# Designing a minibinder against Mediator subunit 31

A protein surface that mixes oily and charged side chains poses a chemical problem: a binder must cover the nonpolar groups without stranding the charges away from water. The largely helical site on Mediator of RNA polymerase II transcription subunit 31, from Pezizales, presented such a mixture to a 91-residue helical minibinder. All structures and binding effects here were computed predictions, not measurements.

Target sequence: MADQGTEDISYTRFEVELEFVQCLANPKYLAHLAFSKFFEDERFLNYLNYLEYFRQPEYAKLLTYPAYSLNALALLKQPAFRQQILNPEFVNMMYEEALGVKQEPVAPEGQEQSQVTQNGEAGKV

Starting binder: MSLEEYERELMRALKSASSEDLIEYYAAPLMVKLIFGGVSDEEIASIWREFRRIRARLDSGEISLEEAKAEYREVIERAFRLLIEAERRRQ

Each round mutated the current lead, the best binder so far, and was judged against it.

## Round 1: Y6M and R52L

Y6M with R52L loosened the binder's predicted hold. In the binder's first helix, Tyr6 had hydrogen-bonded to target His32 and packed against Ser36 and Phe38; methionine only grazed Ser36. In its third helix, leucine could not reproduce Arg52's salt bridge to target Glu15. Either loss could have mattered, and both mutations were dropped.

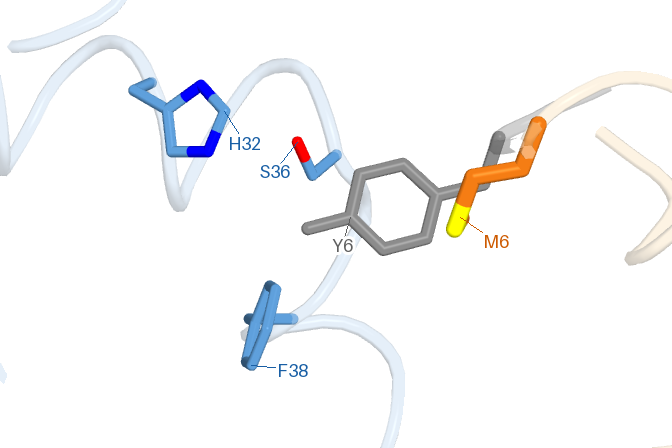
Y6M beside target His32, Ser36 and Phe38, with the old side chain gray, the new one orange and target residues blue. Throughout, dashed lines are the polar contacts of just the one model drawn; the text follows the consensus of the predictions, so the two can differ.

## Round 2: E9N and Y25F

For E9N with Y25F, the computed call was better. Binder position 9 made no steady contact before or after. In the second helix, removing Tyr25's hydroxyl shifted its packing from target Cys23 and Tyr29 to Lys28, Tyr29 and His32. That plausibly helped, although neither mutation was tested alone. Both entered the lead, despite the loss of binder Tyr6's hydrogen bond.

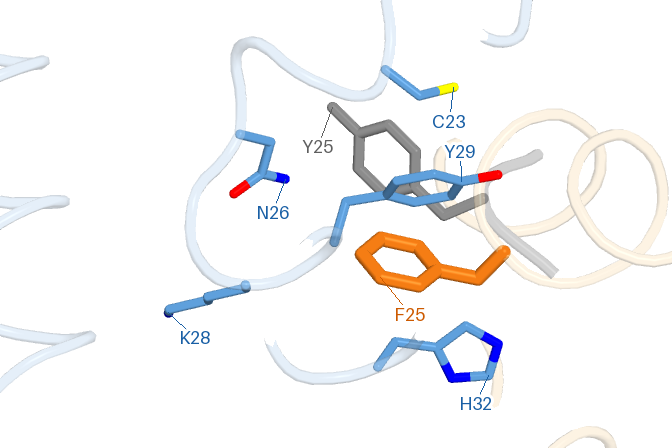
Y25F with target Cys23, Lys28, Tyr29 and His32.

## Round 3: P29D

P29D produced weaker predicted binding and was discarded. Binder Pro29, in the second helix, had rested against target Tyr29 and His32. Aspartate hydrogen-bonded to both and reached Phe38, but binder Glu24 lost its hydrogen bond to target Asn26 and approached the like-charged Glu19. The new bonds perhaps failed to repay the cost of desolvating a carboxylate among aromatic rings.

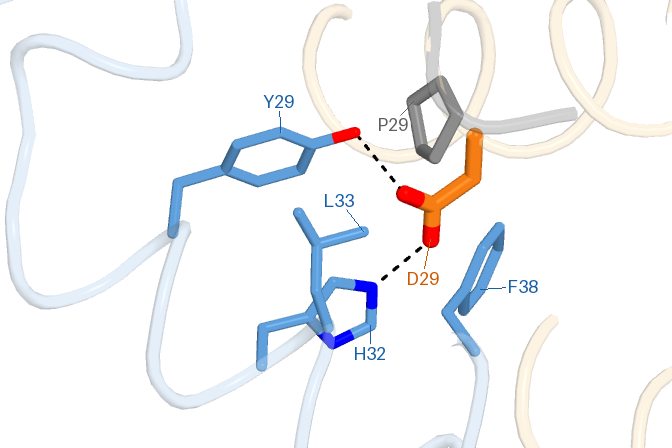
P29D among target Tyr29, His32, Leu33 and Phe38.

## Round 4: L10I

L10I left the modelled hold about as it was. Leu10, in the binder's first helix, had only brushed target His32, and its isomer made no steady contact. Little seemed to depend on that touch, and the lead kept leucine.

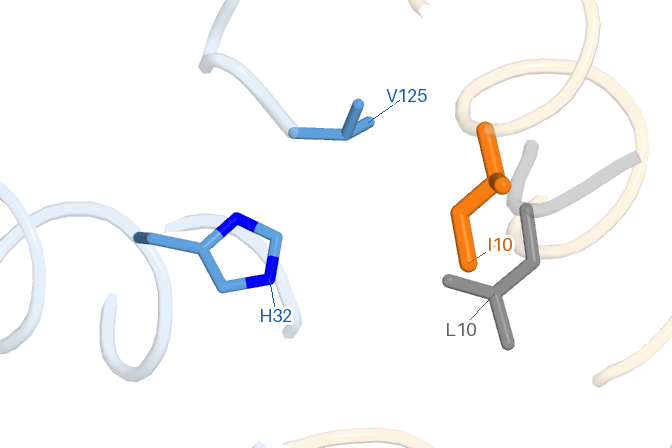
L10I with target His32 and Val125.

## Round 5: G37P

The prediction for G37P was worse, so glycine stayed. Both residues, late in the binder's second helix, barely reached target Arg43. However, neighboring binder Ile35 and Phe36 lost their packing on target Val16 and Phe38, respectively. Proline lacks an amide hydrogen and restricts the backbone, so it may have distorted this stretch.

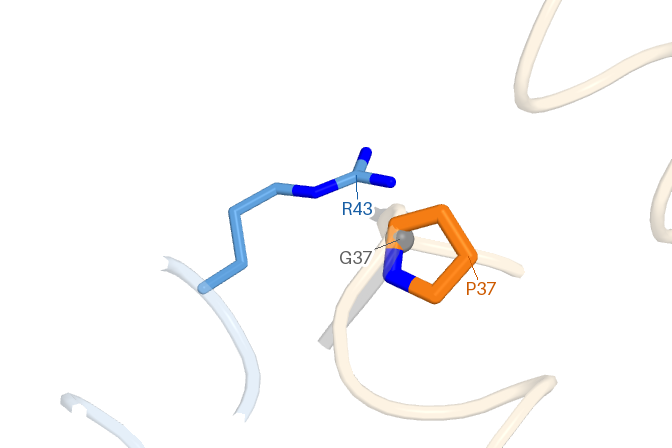
G37P near target Arg43.

## Round 6: F25V and R49L

F25V with R49L gave weaker expected binding, and neither was retained. Binder Phe25 had spanned target Lys28, Tyr29 and His32, whereas the shorter valine met Cys23 and Tyr29. Position 49, in the binder's third helix, had no steady contact in either form. The missing ring was the likelier cause, though the pairing left this unproven.

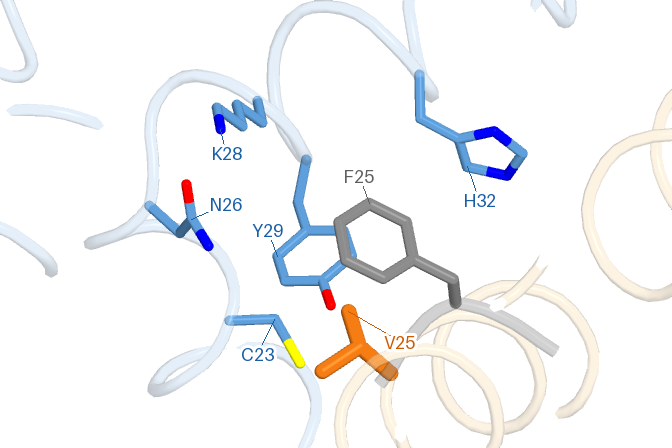
F25V with target Cys23, Lys28, Tyr29 and His32.

## Round 7: I35T and W48T

I35T with W48T loosened the predicted hold greatly, and the pair was rejected. Binder Ile35 had packed against target Arg13, Val16 and Tyr47. Trp48, in the binder's third helix, had covered target Thr12, Val16 and Glu19 while hydrogen-bonding to Glu15. The mutant could not be placed reliably on the target, probably because small, polar threonines offered too little surface around Val16.

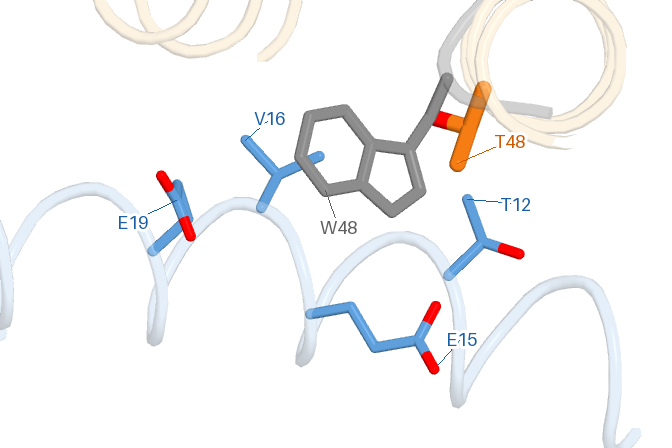
W48T with target Thr12, Glu15, Val16 and Glu19.

## Round 8: D41T and W48Q

For D41T with W48Q, the modelled verdict was far worse. In the binder's third helix, Thr41 touched target Thr12 and Arg13 but lacked Asp41's salt bridge to Arg13. Binder Gln48 still met target Val16 and Glu19, without tryptophan's hydrogen bond to Glu15. The binder also shifted, pulling its Met1 and Tyr6 off target Ser36. The causes could not be separated, and both mutations were abandoned.

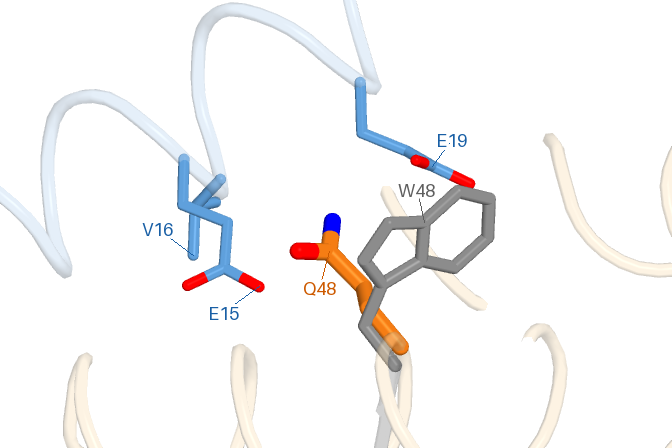
W48Q with target Glu15, Val16 and Glu19, the old binder laid onto the new pose.

## Round 9: R53L

R53L yielded weaker computed binding and was set aside. Neither side chain at this position in the binder's third helix touched the target steadily, and binder Trp48 even gained packing on target Glu15. The contacts did not explain the result.

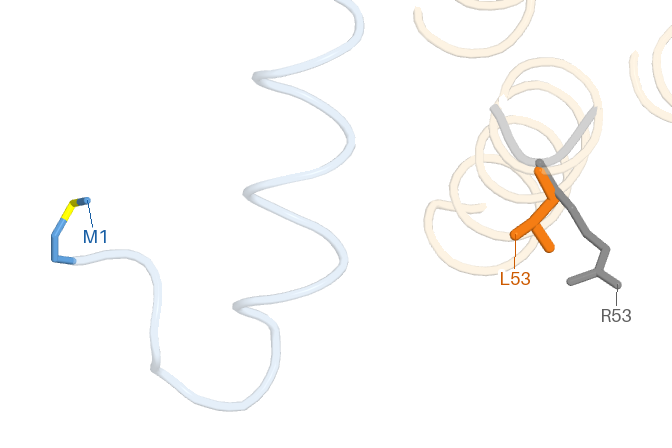
R53L with target Met1.

## Round 10: Y6N

Y6N left the predicted grip much looser, so tyrosine remained. Binder Tyr6 had packed on target Ser36 and Phe38; asparagine made no steady contact, and binder Met1 also left Ser36. Together with the methionine of round 1, this suggested that a large ring was needed to reach this patch.

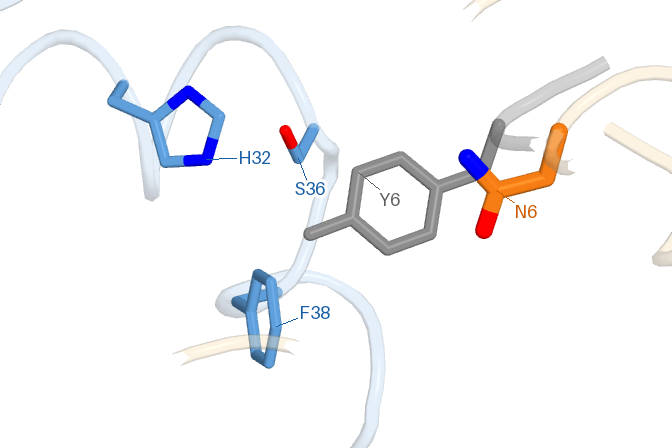
Y6N with target His32, Ser36 and Phe38.

## Round 11: M31L and W48Y

M31L with W48Y was predicted to be better, and both joined the lead. Leu31, in the binder's second helix, packed on target Val16 as methionine had. Binder Tyr48 preserved the contacts with target Thr12 and Val16 and the hydrogen bond to Glu15, while its packing moved from Glu19 to Glu15. Unlike threonine or glutamine, tyrosine still combined an aromatic face with a hydrogen-bond donor. Neither mutation could be credited alone.

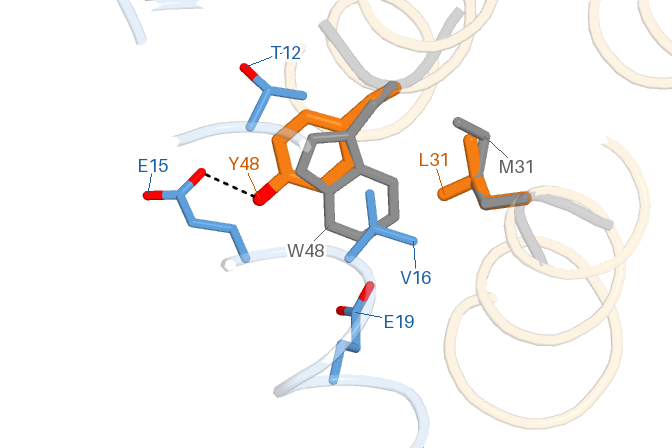
W48Y and M31L with target Thr12, Glu15, Val16 and Glu19.

## Round 12: F25E and A28W

F25E with A28W produced far weaker modelled binding and went no further. Glutamate lost binder Phe25's packing on target Lys28, Tyr29 and His32, along with a backbone hydrogen bond to His32. Ala28, in the same binder helix, had skimmed target Phe20, Cys23 and Tyr29; tryptophan leaned on Glu19 instead. Losing the ring, adding bulk, or both may have been responsible.

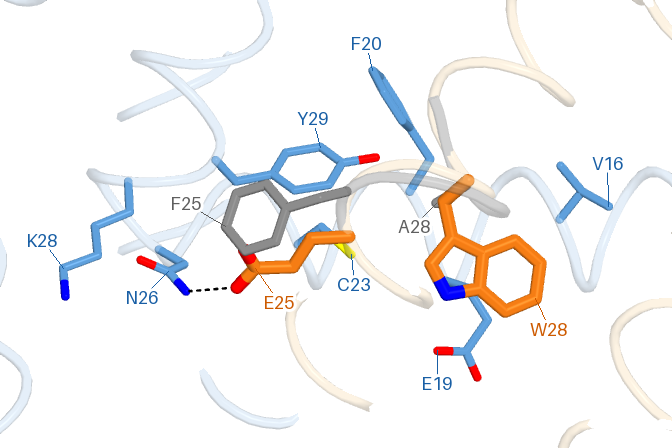
F25E and A28W with target Glu19, Phe20, Cys23, Lys28 and Tyr29.

## Round 13: A28H and P29H

A28H with P29H slackened the expected hold, and neither was kept. Binder His28 hydrogen-bonded to target Glu19, while binder His29 added target Leu33 to proline's contacts with Tyr29, His32 and Phe38. Yet binder Phe25 slipped off target Lys28, and binder Asp41 off target Ile9. The larger side chains may have disturbed the surrounding fit.

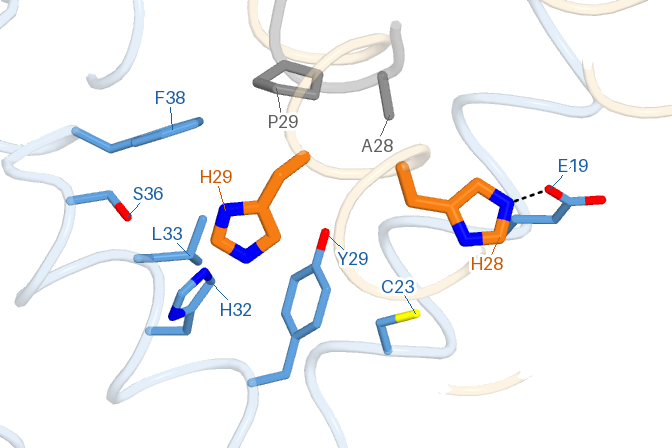
P29H and A28H with target Glu19, Tyr29, His32, Leu33 and Phe38.

## Round 14: A28N

For A28N, the computed call was better, and the mutation was carried forward. Where binder Ala28 had lightly touched target Phe20, Cys23 and Tyr29, asparagine lightly touched Glu19 and Tyr29. A compact amide might have suited this partly polar spot better than the rings tried earlier, but such faint contacts did not account for the gain.

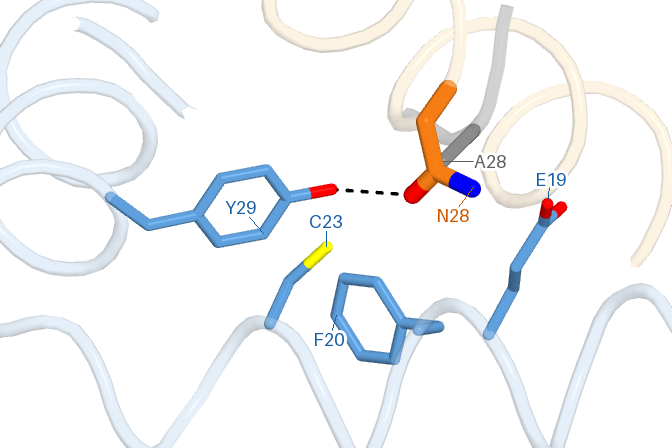
A28N with target Glu19, Phe20, Cys23 and Tyr29.

## Round 15: P29D

P29D, applied to the updated lead, gave much weaker predicted binding and was rejected again. Binder Pro29 had packed on target Tyr29, Leu33 and Phe38. Aspartate lost Leu33, while hydrogen-bonding to His32 and, through a backbone group, to Tyr29. As in round 3, a charge seemed poorly suited to this largely nonpolar patch.

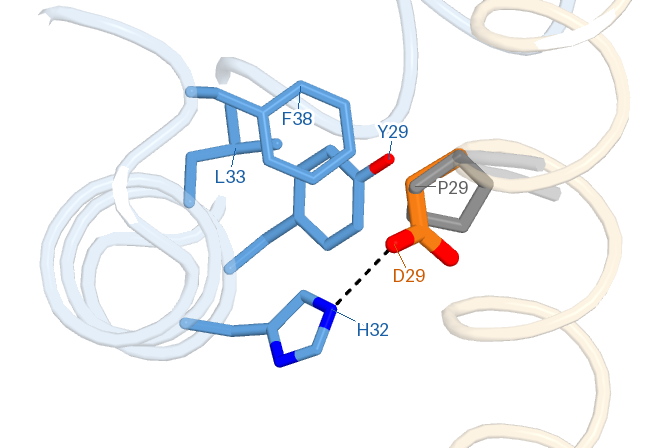
P29D beside target Tyr29, His32, Leu33 and Phe38.

## Round 16: P29D and F36Y

P29D with F36Y left the modelled hold looser, and the lead stood. Binder Asp29 hydrogen-bonded to target Tyr29 and His32 but again lost Leu33. In the same helix, binder Tyr36 kept phenylalanine's packing on target Phe38, Arg43, Phe44 and Tyr47, losing only Asp41. The decline was smaller than with P29D alone, so tyrosine may have softened it, though the contacts did not show how.

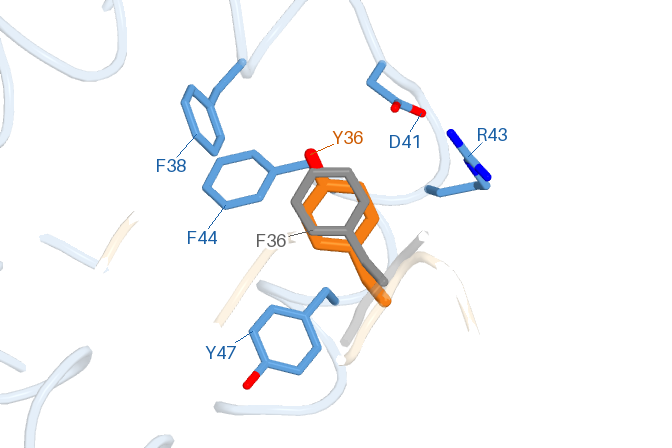
F36Y with target Phe38, Asp41, Arg43, Phe44 and Tyr47.

## Round 17: E42Y and R52H

The prediction for E42Y with R52H was essentially no difference, so neither was adopted. In the binder's third helix, Tyr42 packed on target Ile9 as glutamate had, while His52 exchanged arginine's salt bridge to target Glu15 for a hydrogen bond to Glu19. The pose shifted, and gains and losses along the second helix may have cancelled.

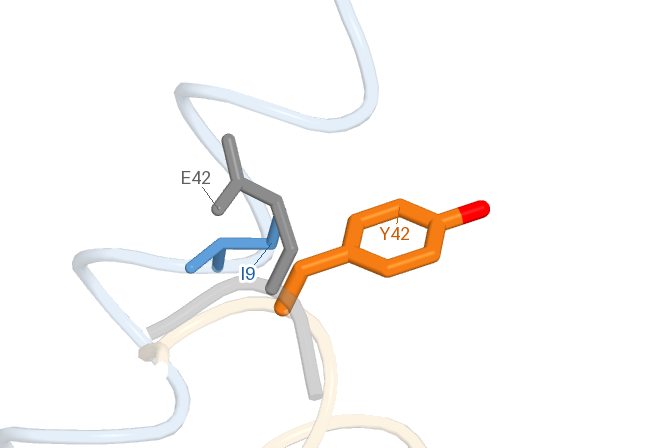
E42Y beside target Ile9.

## The resulting binder

The best design was the lead from round 14, carrying E9N, Y25F, A28N, M31L and W48Y. It was predicted to bind far better than the starting binder, with a confidently modelled interface.

Final sequence: MSLEEYERNLMRALKSASSEDLIEFYANPLLVKLIFGGVSDEEIASIYREFRRIRARLDSGEISLEEAKAEYREVIERAFRLLIEAERRRQ

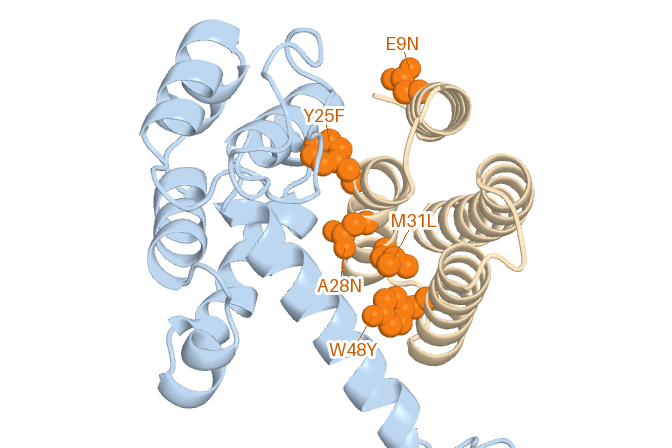
The final complex, with the target pale blue, the binder pale orange and the side chains that differ from the start shown as orange spheres.

## What this target wants from a binder

The predictions favored a nonpolar core along the binder's second helix: Leu31 and Ile35 against target Val16, the unvaried Val32 against target Phe20, Phe44 and Tyr47, and an aromatic residue at binder position 36 against target Phe38 and Phe44. Around this core they favored rings, with binder Tyr6 on target Ser36 and Phe38, binder Phe25 on target Lys28, Tyr29 and His32, and a hydrogen-bonding aromatic at binder position 48 beside target Glu15 and Val16.

Binder position 29 did best with proline, and position 28 with asparagine. Salt bridges from binder Asp41, Arg52 and Glu87 to target Arg13, Glu15 and Arg43, respectively, completed the interface, although none was tested alone.

The predictions disfavored aspartate at binder position 29, proline at 37, leucine at 53 and asparagine at 6. Judging only from paired mutations, they also argued against removing the rings at 25 and 48 or adding one at 28. Extra hydrogen bonds did not by themselves improve predicted binding when existing packing was lost.